# Antibody Fv mutants against a Streptomyces core-binding domain protein

The target is a core-binding (CB) domain-containing protein from Streptomyces rapamycinicus.

Target sequence: MGPGLALSVFVTALSEKWPVLERHERAAEWLQIGLDLGRAPRTIDAYARGLSEFLLACERDGIDPEGANRSHVASFVGELRTQLPLPVR

Starting Fv, with heavy (HC) and light (LC) chains each numbered sequentially: VH: EVKLVESGGGLVQPGGSLKLSCATSGFTFSKAILYWVRQNSEKRLEWVAFINNKASFIFYADIVKGRFTISRDNAKNTLYLQMSRLKSEDTAMYYCTRQEVRITDEDVQIVGFSDWGQGTLVTVSA VL: DIQMTQTTSSLSASLGDRVTISCRASQDISKYLNWYQQKPDGTVKLLIFYTSDLYSGVPSRFSGSGSGTDYSLTISNLEQEDIATYFCQQYYGDTWTFGGGTKLEIL

This is the structural model for those sequences.
Amino acid sequence: MGPGLALSVFVTALSEKWPVLERHERAAEWLQIGLDLGRAPRTIDAYARGLSEFLLACERDGIDPEGANRSHVASFVGELRTQLPLPVR
Amino acid sequence: EVKLVESGGGLVQPGGSLKLSCATSGFTFSKAILYWVRQNSEKRLEWVAFINNKASFIFYADIVKGRFTISRDNAKNTLYLQMSRLKSEDTAMYYCTRQEVRITDEDVQIVGFSDWGQGTLVTVSA
Amino acid sequence: DIQMTQTTSSLSASLGDRVTISCRASQDISKYLNWYQQKPDGTVKLLIFYTSDLYSGVPSRFSGSGSGTDYSLTISNLEQEDIATYFCQQYYGDTWTFGGGTKLEIL
């Protein structure tokens, strides 16, 4: 099932900063993981940055990220989140 | 100055069709996220349709799905709503809206329906 | 769909008063809530987005708060121009829905 309205708007908006998100059909699915875990706009922004860096690395190295299992994507994004400052609000 | 001007409303019989237009100025249309929102005679607001900047995401409220088509013409800076098989419950003031997105180094903010037109009235009556 | 309920459909207040308008969601919407003002002439303007963020050009006497399912708009020091109907709107779900509106009249 494709993304709903809210998620599609977030993907559209975040793709202004990170165009790679629009080049991968499953970016919305992977971004949903961050929405479920985070919930604050600044937390989602940091999660989207990490996902984008992962996808750009995949493109550079010729790796198909849609073949990666869910635990690989979650581990990469989780690692980036633990490096971010705790939200103050 | 952001401007959104709807047109194409009118009186139509059930089962009929209308095409609404929304002429825009004052912002970069090709980057805009756009919506149709309607307000019925009881003053209730309903989201109707959504189209993103590249038309890669398009969504409809369940009650209009299959009958309404949203589209955009970036060359003319114009948003459209093709309405077909109209019903009495489609009677409403139809608004064209733009969603502002704010992008900073620190975050991305979804601002909501930041700009609204004045509306165009659609009346579906036997 | 997520239902948004504004229990108070109409309220009256005096110039200079402080009023609070309530909005309740049928489920947790994680602060993805906006407030709009519709003037009697039909003009609609965004006031507040993401529960509490004031839109550009909106007077600071408007404020928003809430979390989970319960949200409110507060208008301090009411002015004549605040005569309007106020709508909340969620943008958490797969569809976006509005409250039924609260009409503010100033005595």

All structures and binding outcomes here are computed predictions, not experimental measurements.

## HC Y35K

HC Y35K, in CDR-H1, is predicted to be strongly deleterious. The tyrosine only grazes target L5 and V9, and the mutant cannot be placed reliably on the target. A charge beside these hydrophobic residues may be costly, or the ring may support the antibody's own structure. The starting design remains the running best.

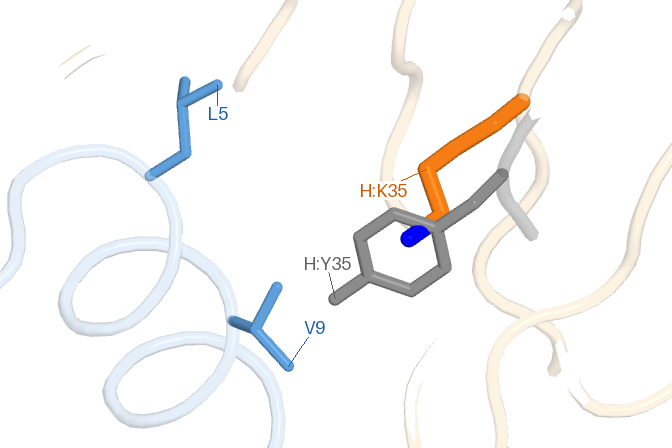
HC Y35K near target L5 and V9, with the old side chain gray, the new one orange and target residues blue. The close-ups each come from a single predicted structure, whose polar contacts are dashed; the text follows the consensus of the predictions, so the two can differ.

## LC W96Y

Predicted affinity rises with LC W96Y in CDR-L3, and this mutant becomes the running best. Tyrosine keeps the tryptophan's contacts with target L5 and A6 but gives up V9. Among other adjustments, HC Y35 now rests against target L5, so a smaller ring may let its neighbors settle around that leucine.

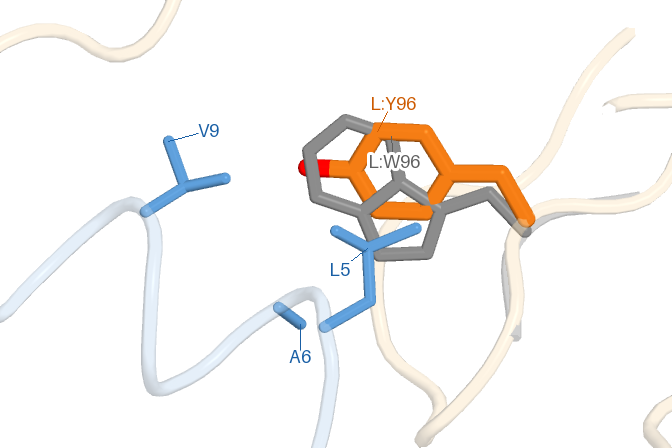
LC W96Y beside target L5, A6 and V9.

## LC Y32H

The CDR-L1 mutant LC Y32H ranks lower and is dropped. Tyrosine lies against target F10 and L37 and hydrogen-bonds to the backbone of L37 and R39. Histidine retains only the F10 contact, probably because it is too short to reach the backbone as the tyrosine hydroxyl does.

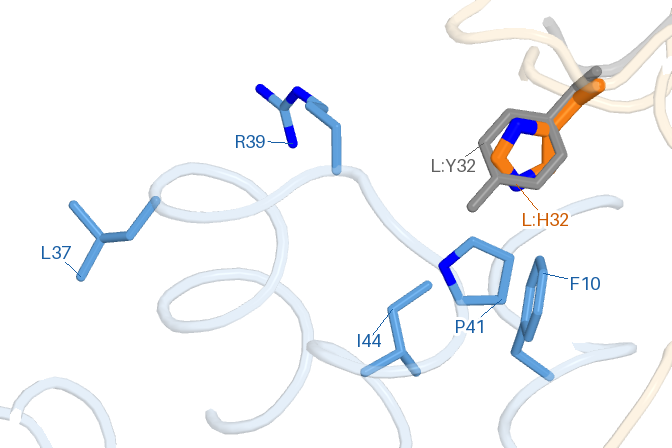
LC Y32H with target F10, L37, R39, P41 and I44.

## HC N53Q/F57M

With HC N53Q/F57M in CDR-H2, predicted affinity falls, so neither change is kept. HC position 53 skims target T12 and E16 with either side chain. Methionine at HC 57 still meets target S8 and V11 but misses P3, and nearby HC N52 loses its hydrogen bond to target T12. The missing ring is a plausible cause, though the two changes are not separated.

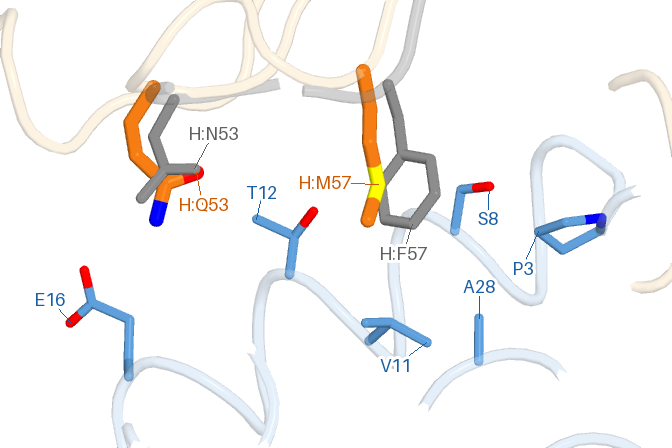
HC N53Q/F57M among target P3, S8, V11, T12 and E16.

## HC V108A

Predicted affinity is much lower for HC V108A in CDR-H3, which is discarded. Valine touches target L14, whereas alanine makes no lasting contact. In the same loop, HC I103 leaves target E16 and HC D105 loses a backbone hydrogen bond to target R49. The valine may be a hydrophobic anchor that positions the loop.

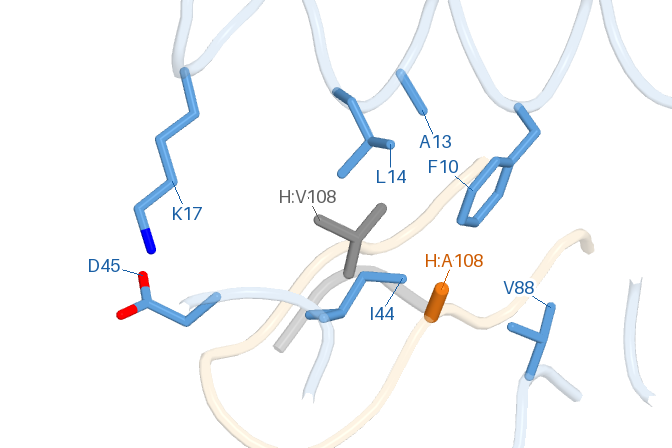
HC V108A with target F10, A13, L14, K17, I44 and D45.

## LC Y32K

LC Y32K is predicted to be deleterious, and the tyrosine stays. Lysine forms a salt bridge with target D36 in place of the tyrosine's contacts with F10, L37 and R39. The antibody shifts, separating HC I103 and T104 from target K17 and bringing HC D105 near the like-charged target D45. The new salt bridge apparently does not repay these costs.

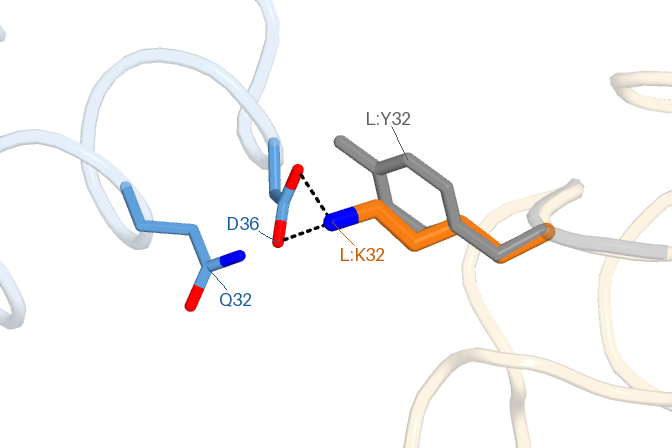
LC Y32K near target Q32 and D36, with the old binder laid onto the new pose.

## LC Y96L

LC Y96L is predicted to be neutral, leaving the running best unchanged. Leucine holds on to target L5 but not A6, and LC G93 loses its backbone hydrogen bond to target A6. An aromatic ring seems unnecessary here, which fits the idea that the earlier gain comes from shedding tryptophan's bulk.

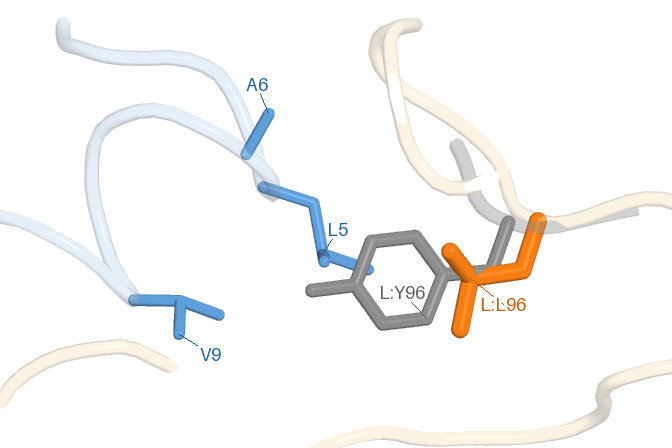
LC Y96L next to target L5, A6 and V9.

## HC S56R/F59L

The CDR-H2 pair HC S56R/F59L ranks higher, and both changes join the running best. Serine has no persistent contact, while the longer arginine reaches target E22 and hydrogen-bonds to its backbone. Leucine at HC 59 keeps target G4 and L5 but releases S8, which HC F50 picks up. Either the added reach or the repacking could account for the gain.

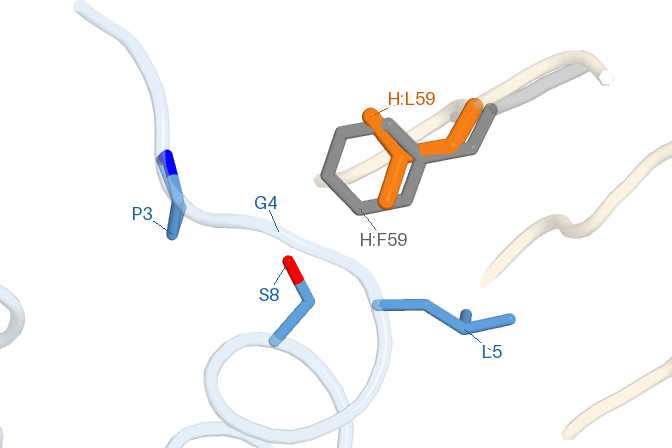
HC F59L beside target P3, G4, L5 and S8.

## LC Y50N

Predicted affinity falls with LC Y50N in CDR-L2, and the change is set aside. Tyrosine leans on target P41, but asparagine finds no stable partner. LC S30 and Y92 also lose interactions with target R39. Aromatic rings pair well with proline, and this pairing may steady the surrounding light-chain contacts.

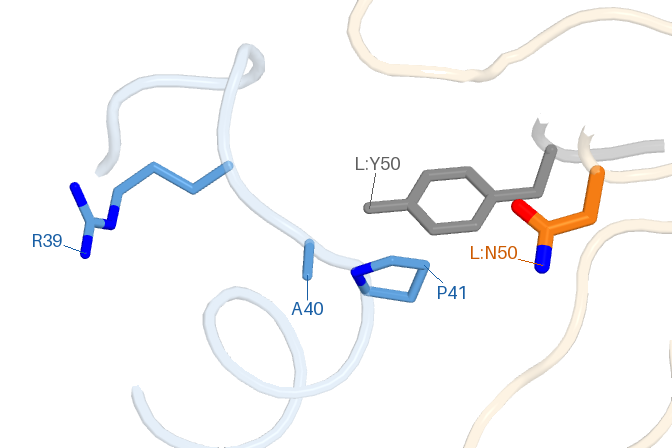
LC Y50N facing target R39, A40 and P41.

## LC S30R/Y91M

LC S30R/Y91M ranks about level with the running best and is not adopted. In CDR-L1, arginine trades serine's contact with target R39 for a hydrogen bond to the D36 backbone. In CDR-L3, either residue at 91 only brushes target A6. The pose moves, with heavy-chain contacts gained at target V9 and lost at E16 and E22, and these may roughly cancel.

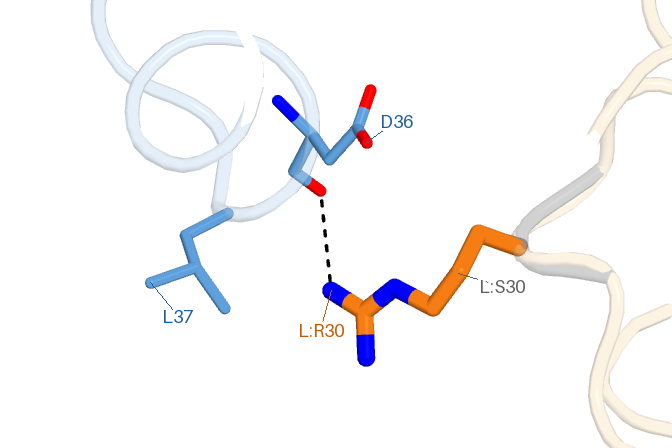
LC S30R near target D36 and L37, with the old binder overlaid on the new pose.

## HC Y35F / LC Y96F

Combining HC Y35F with LC Y96F lowers predicted affinity sharply, so both tyrosines stay. Without their hydroxyls, both rings leave target L5 and meet V9, while LC F96 still touches target A6. Since leucine is tolerated at LC 96, suspicion falls on the HC Y35 hydroxyl, but this mutant does not isolate it.

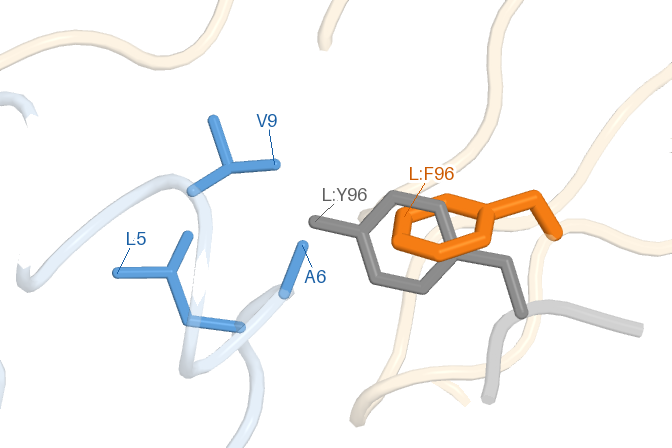
LC Y96F with target L5, A6 and V9.

## HC Y35L/L59P

HC Y35L/L59P ranks far lower and is rejected. Leucine at HC 35 loses the tyrosine's contact with target L5, and proline at HC 59 keeps L5 but not G4. Hydrogen bonds from HC N52 to target T12 and from HC N53 to target E16 disappear. Proline may distort the CDR-H2 strand, although removing the tyrosine could matter as much.

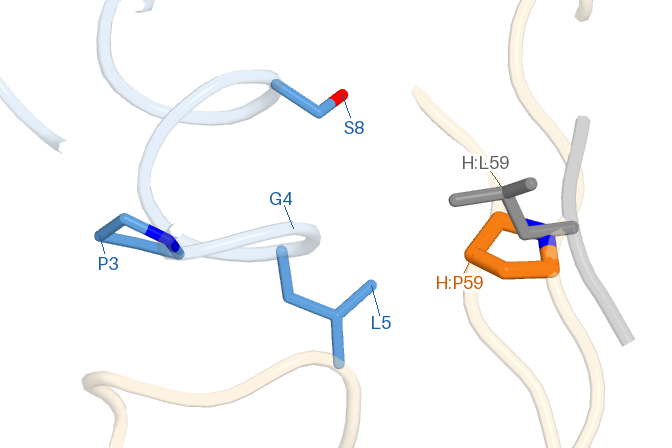
HC L59P alongside target P3, G4, L5 and S8.

## HC F50L/V108F

HC F50L/V108F is predicted to be highly deleterious and goes no further. In the running best, HC F50 covers target L5, S8 and V9, and HC V108 meets target L14. The mutant yields no trustworthy pose, so its contacts cannot explain the result. Leucine could leave a gap, phenylalanine could crowd the valine's site, or both.

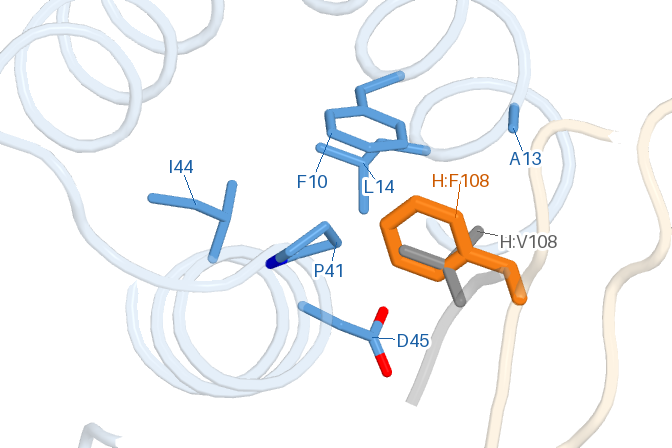
HC V108F among target F10, A13, L14, P41, I44 and D45.

## HC D107P

Predicted affinity is higher with HC D107P in CDR-H3, which is carried forward. Proline retains contact with target P41 and R42 and adds D45, while HC V108 gains a backbone hydrogen bond to that aspartate. Removing a negative charge near target D45 probably helps, and proline may also stiffen the loop. The gain comes despite HC R56 letting go of target E22.

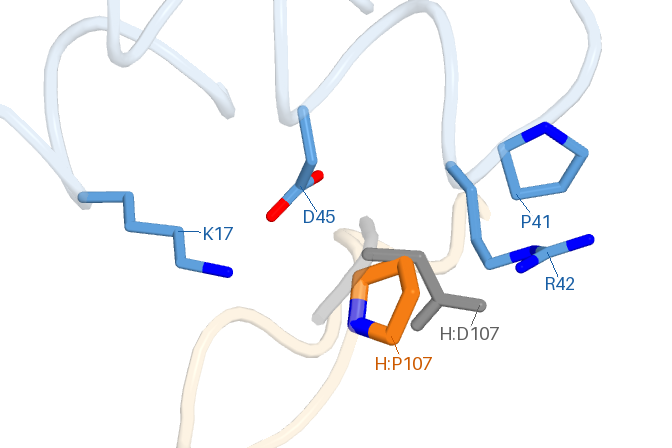
HC D107P with target K17, P41, R42 and D45.

## HC I110V / LC Y96S

HC I110V with LC Y96S leaves predicted affinity about the same, and the running best stands. In CDR-H3, valine contacts target V9 and F10 just as isoleucine does. Serine at LC 96 only glances off target L5, where tyrosine meets L5 and A6. Both sites seem to tolerate smaller residues, though opposing effects cannot be excluded.

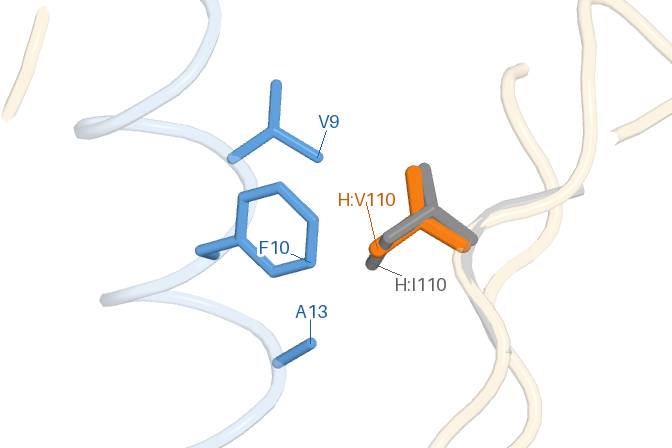
HC I110V beside target V9, F10 and A13.

## HC V101Y

HC V101Y, in CDR-H3, is predicted to be beneficial and becomes the running best. Valine touches only target A13. Tyrosine extends along the helix over T12, A13 and E16 and hydrogen-bonds to E16. A broad ring with a polar tip appears to suit this partly polar surface.

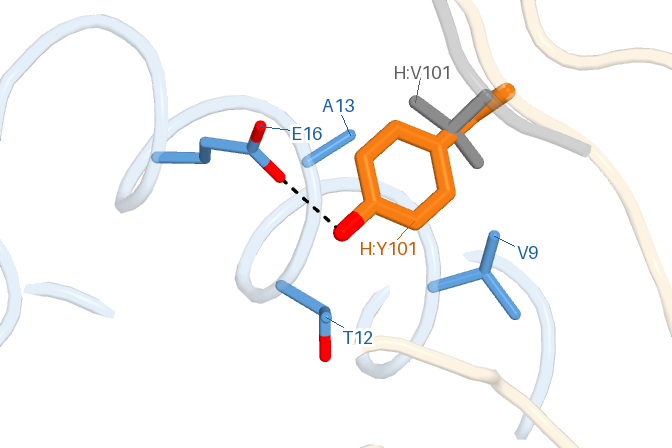
HC V101Y with target V9, T12, A13 and E16.

## The final design and what the target wants

The overall best carries LC W96Y and HC S56R/F59L/V101Y/D107P. It ranks far higher than the start, and its interface is predicted with confidence.

Final sequence: VH: EVKLVESGGGLVQPGGSLKLSCATSGFTFSKAILYWVRQNSEKRLEWVAFINNKARFILYADIVKGRFTISRDNAKNTLYLQMSRLKSEDTAMYYCTRQEYRITDEPVQIVGFSDWGQGTLVTVSA VL: DIQMTQTTSSLSASLGDRVTISCRASQDISKYLNWYQQKPDGTVKLLIFYTSDLYSGVPSRFSGSGSGTDYSLTISNLEQEDIATYFCQQYYGDTYTFGGGTKLEIL

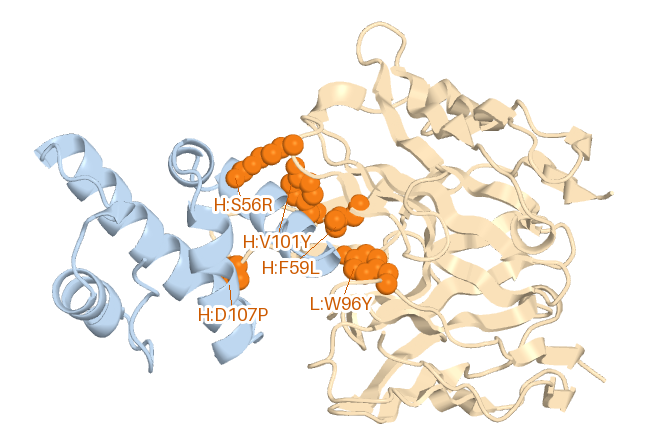
The whole final complex, with the target pale blue, the binder pale orange and side chains that differ from the start as orange spheres.

The predictions favor a hydrophobic cradle around target L5, S8 and V9, built from HC Y35, W47, F50, F57 and L59. Beside it, LC G93 and D94 pair their backbones with target A6 and L5. HC 35 is best left as tyrosine: every mutant replacing it ranks far lower, although only lysine is tested alone. At LC 96, tyrosine is favored over tryptophan, and leucine does about as well.

Further along that helix, the models favor hydrophobic CDR-H3 side chains, with HC I110 against target V9 and F10 and HC V108 against target L14. Tyrosine at HC 101 adds coverage and a hydrogen bond to target E16. Near target D45, proline is preferred to aspartate at HC 107. On the light chain, tyrosines are favored at LC 32, for target F10 and the R39 backbone, and at LC 50, for target P41.

The predictions argue against trimming HC V108 to alanine, putting lysine at HC 35, or exchanging LC Y32 and Y50 for smaller polar residues. Even a new salt bridge is predicted to be a poor trade when it displaces the ring at LC 32.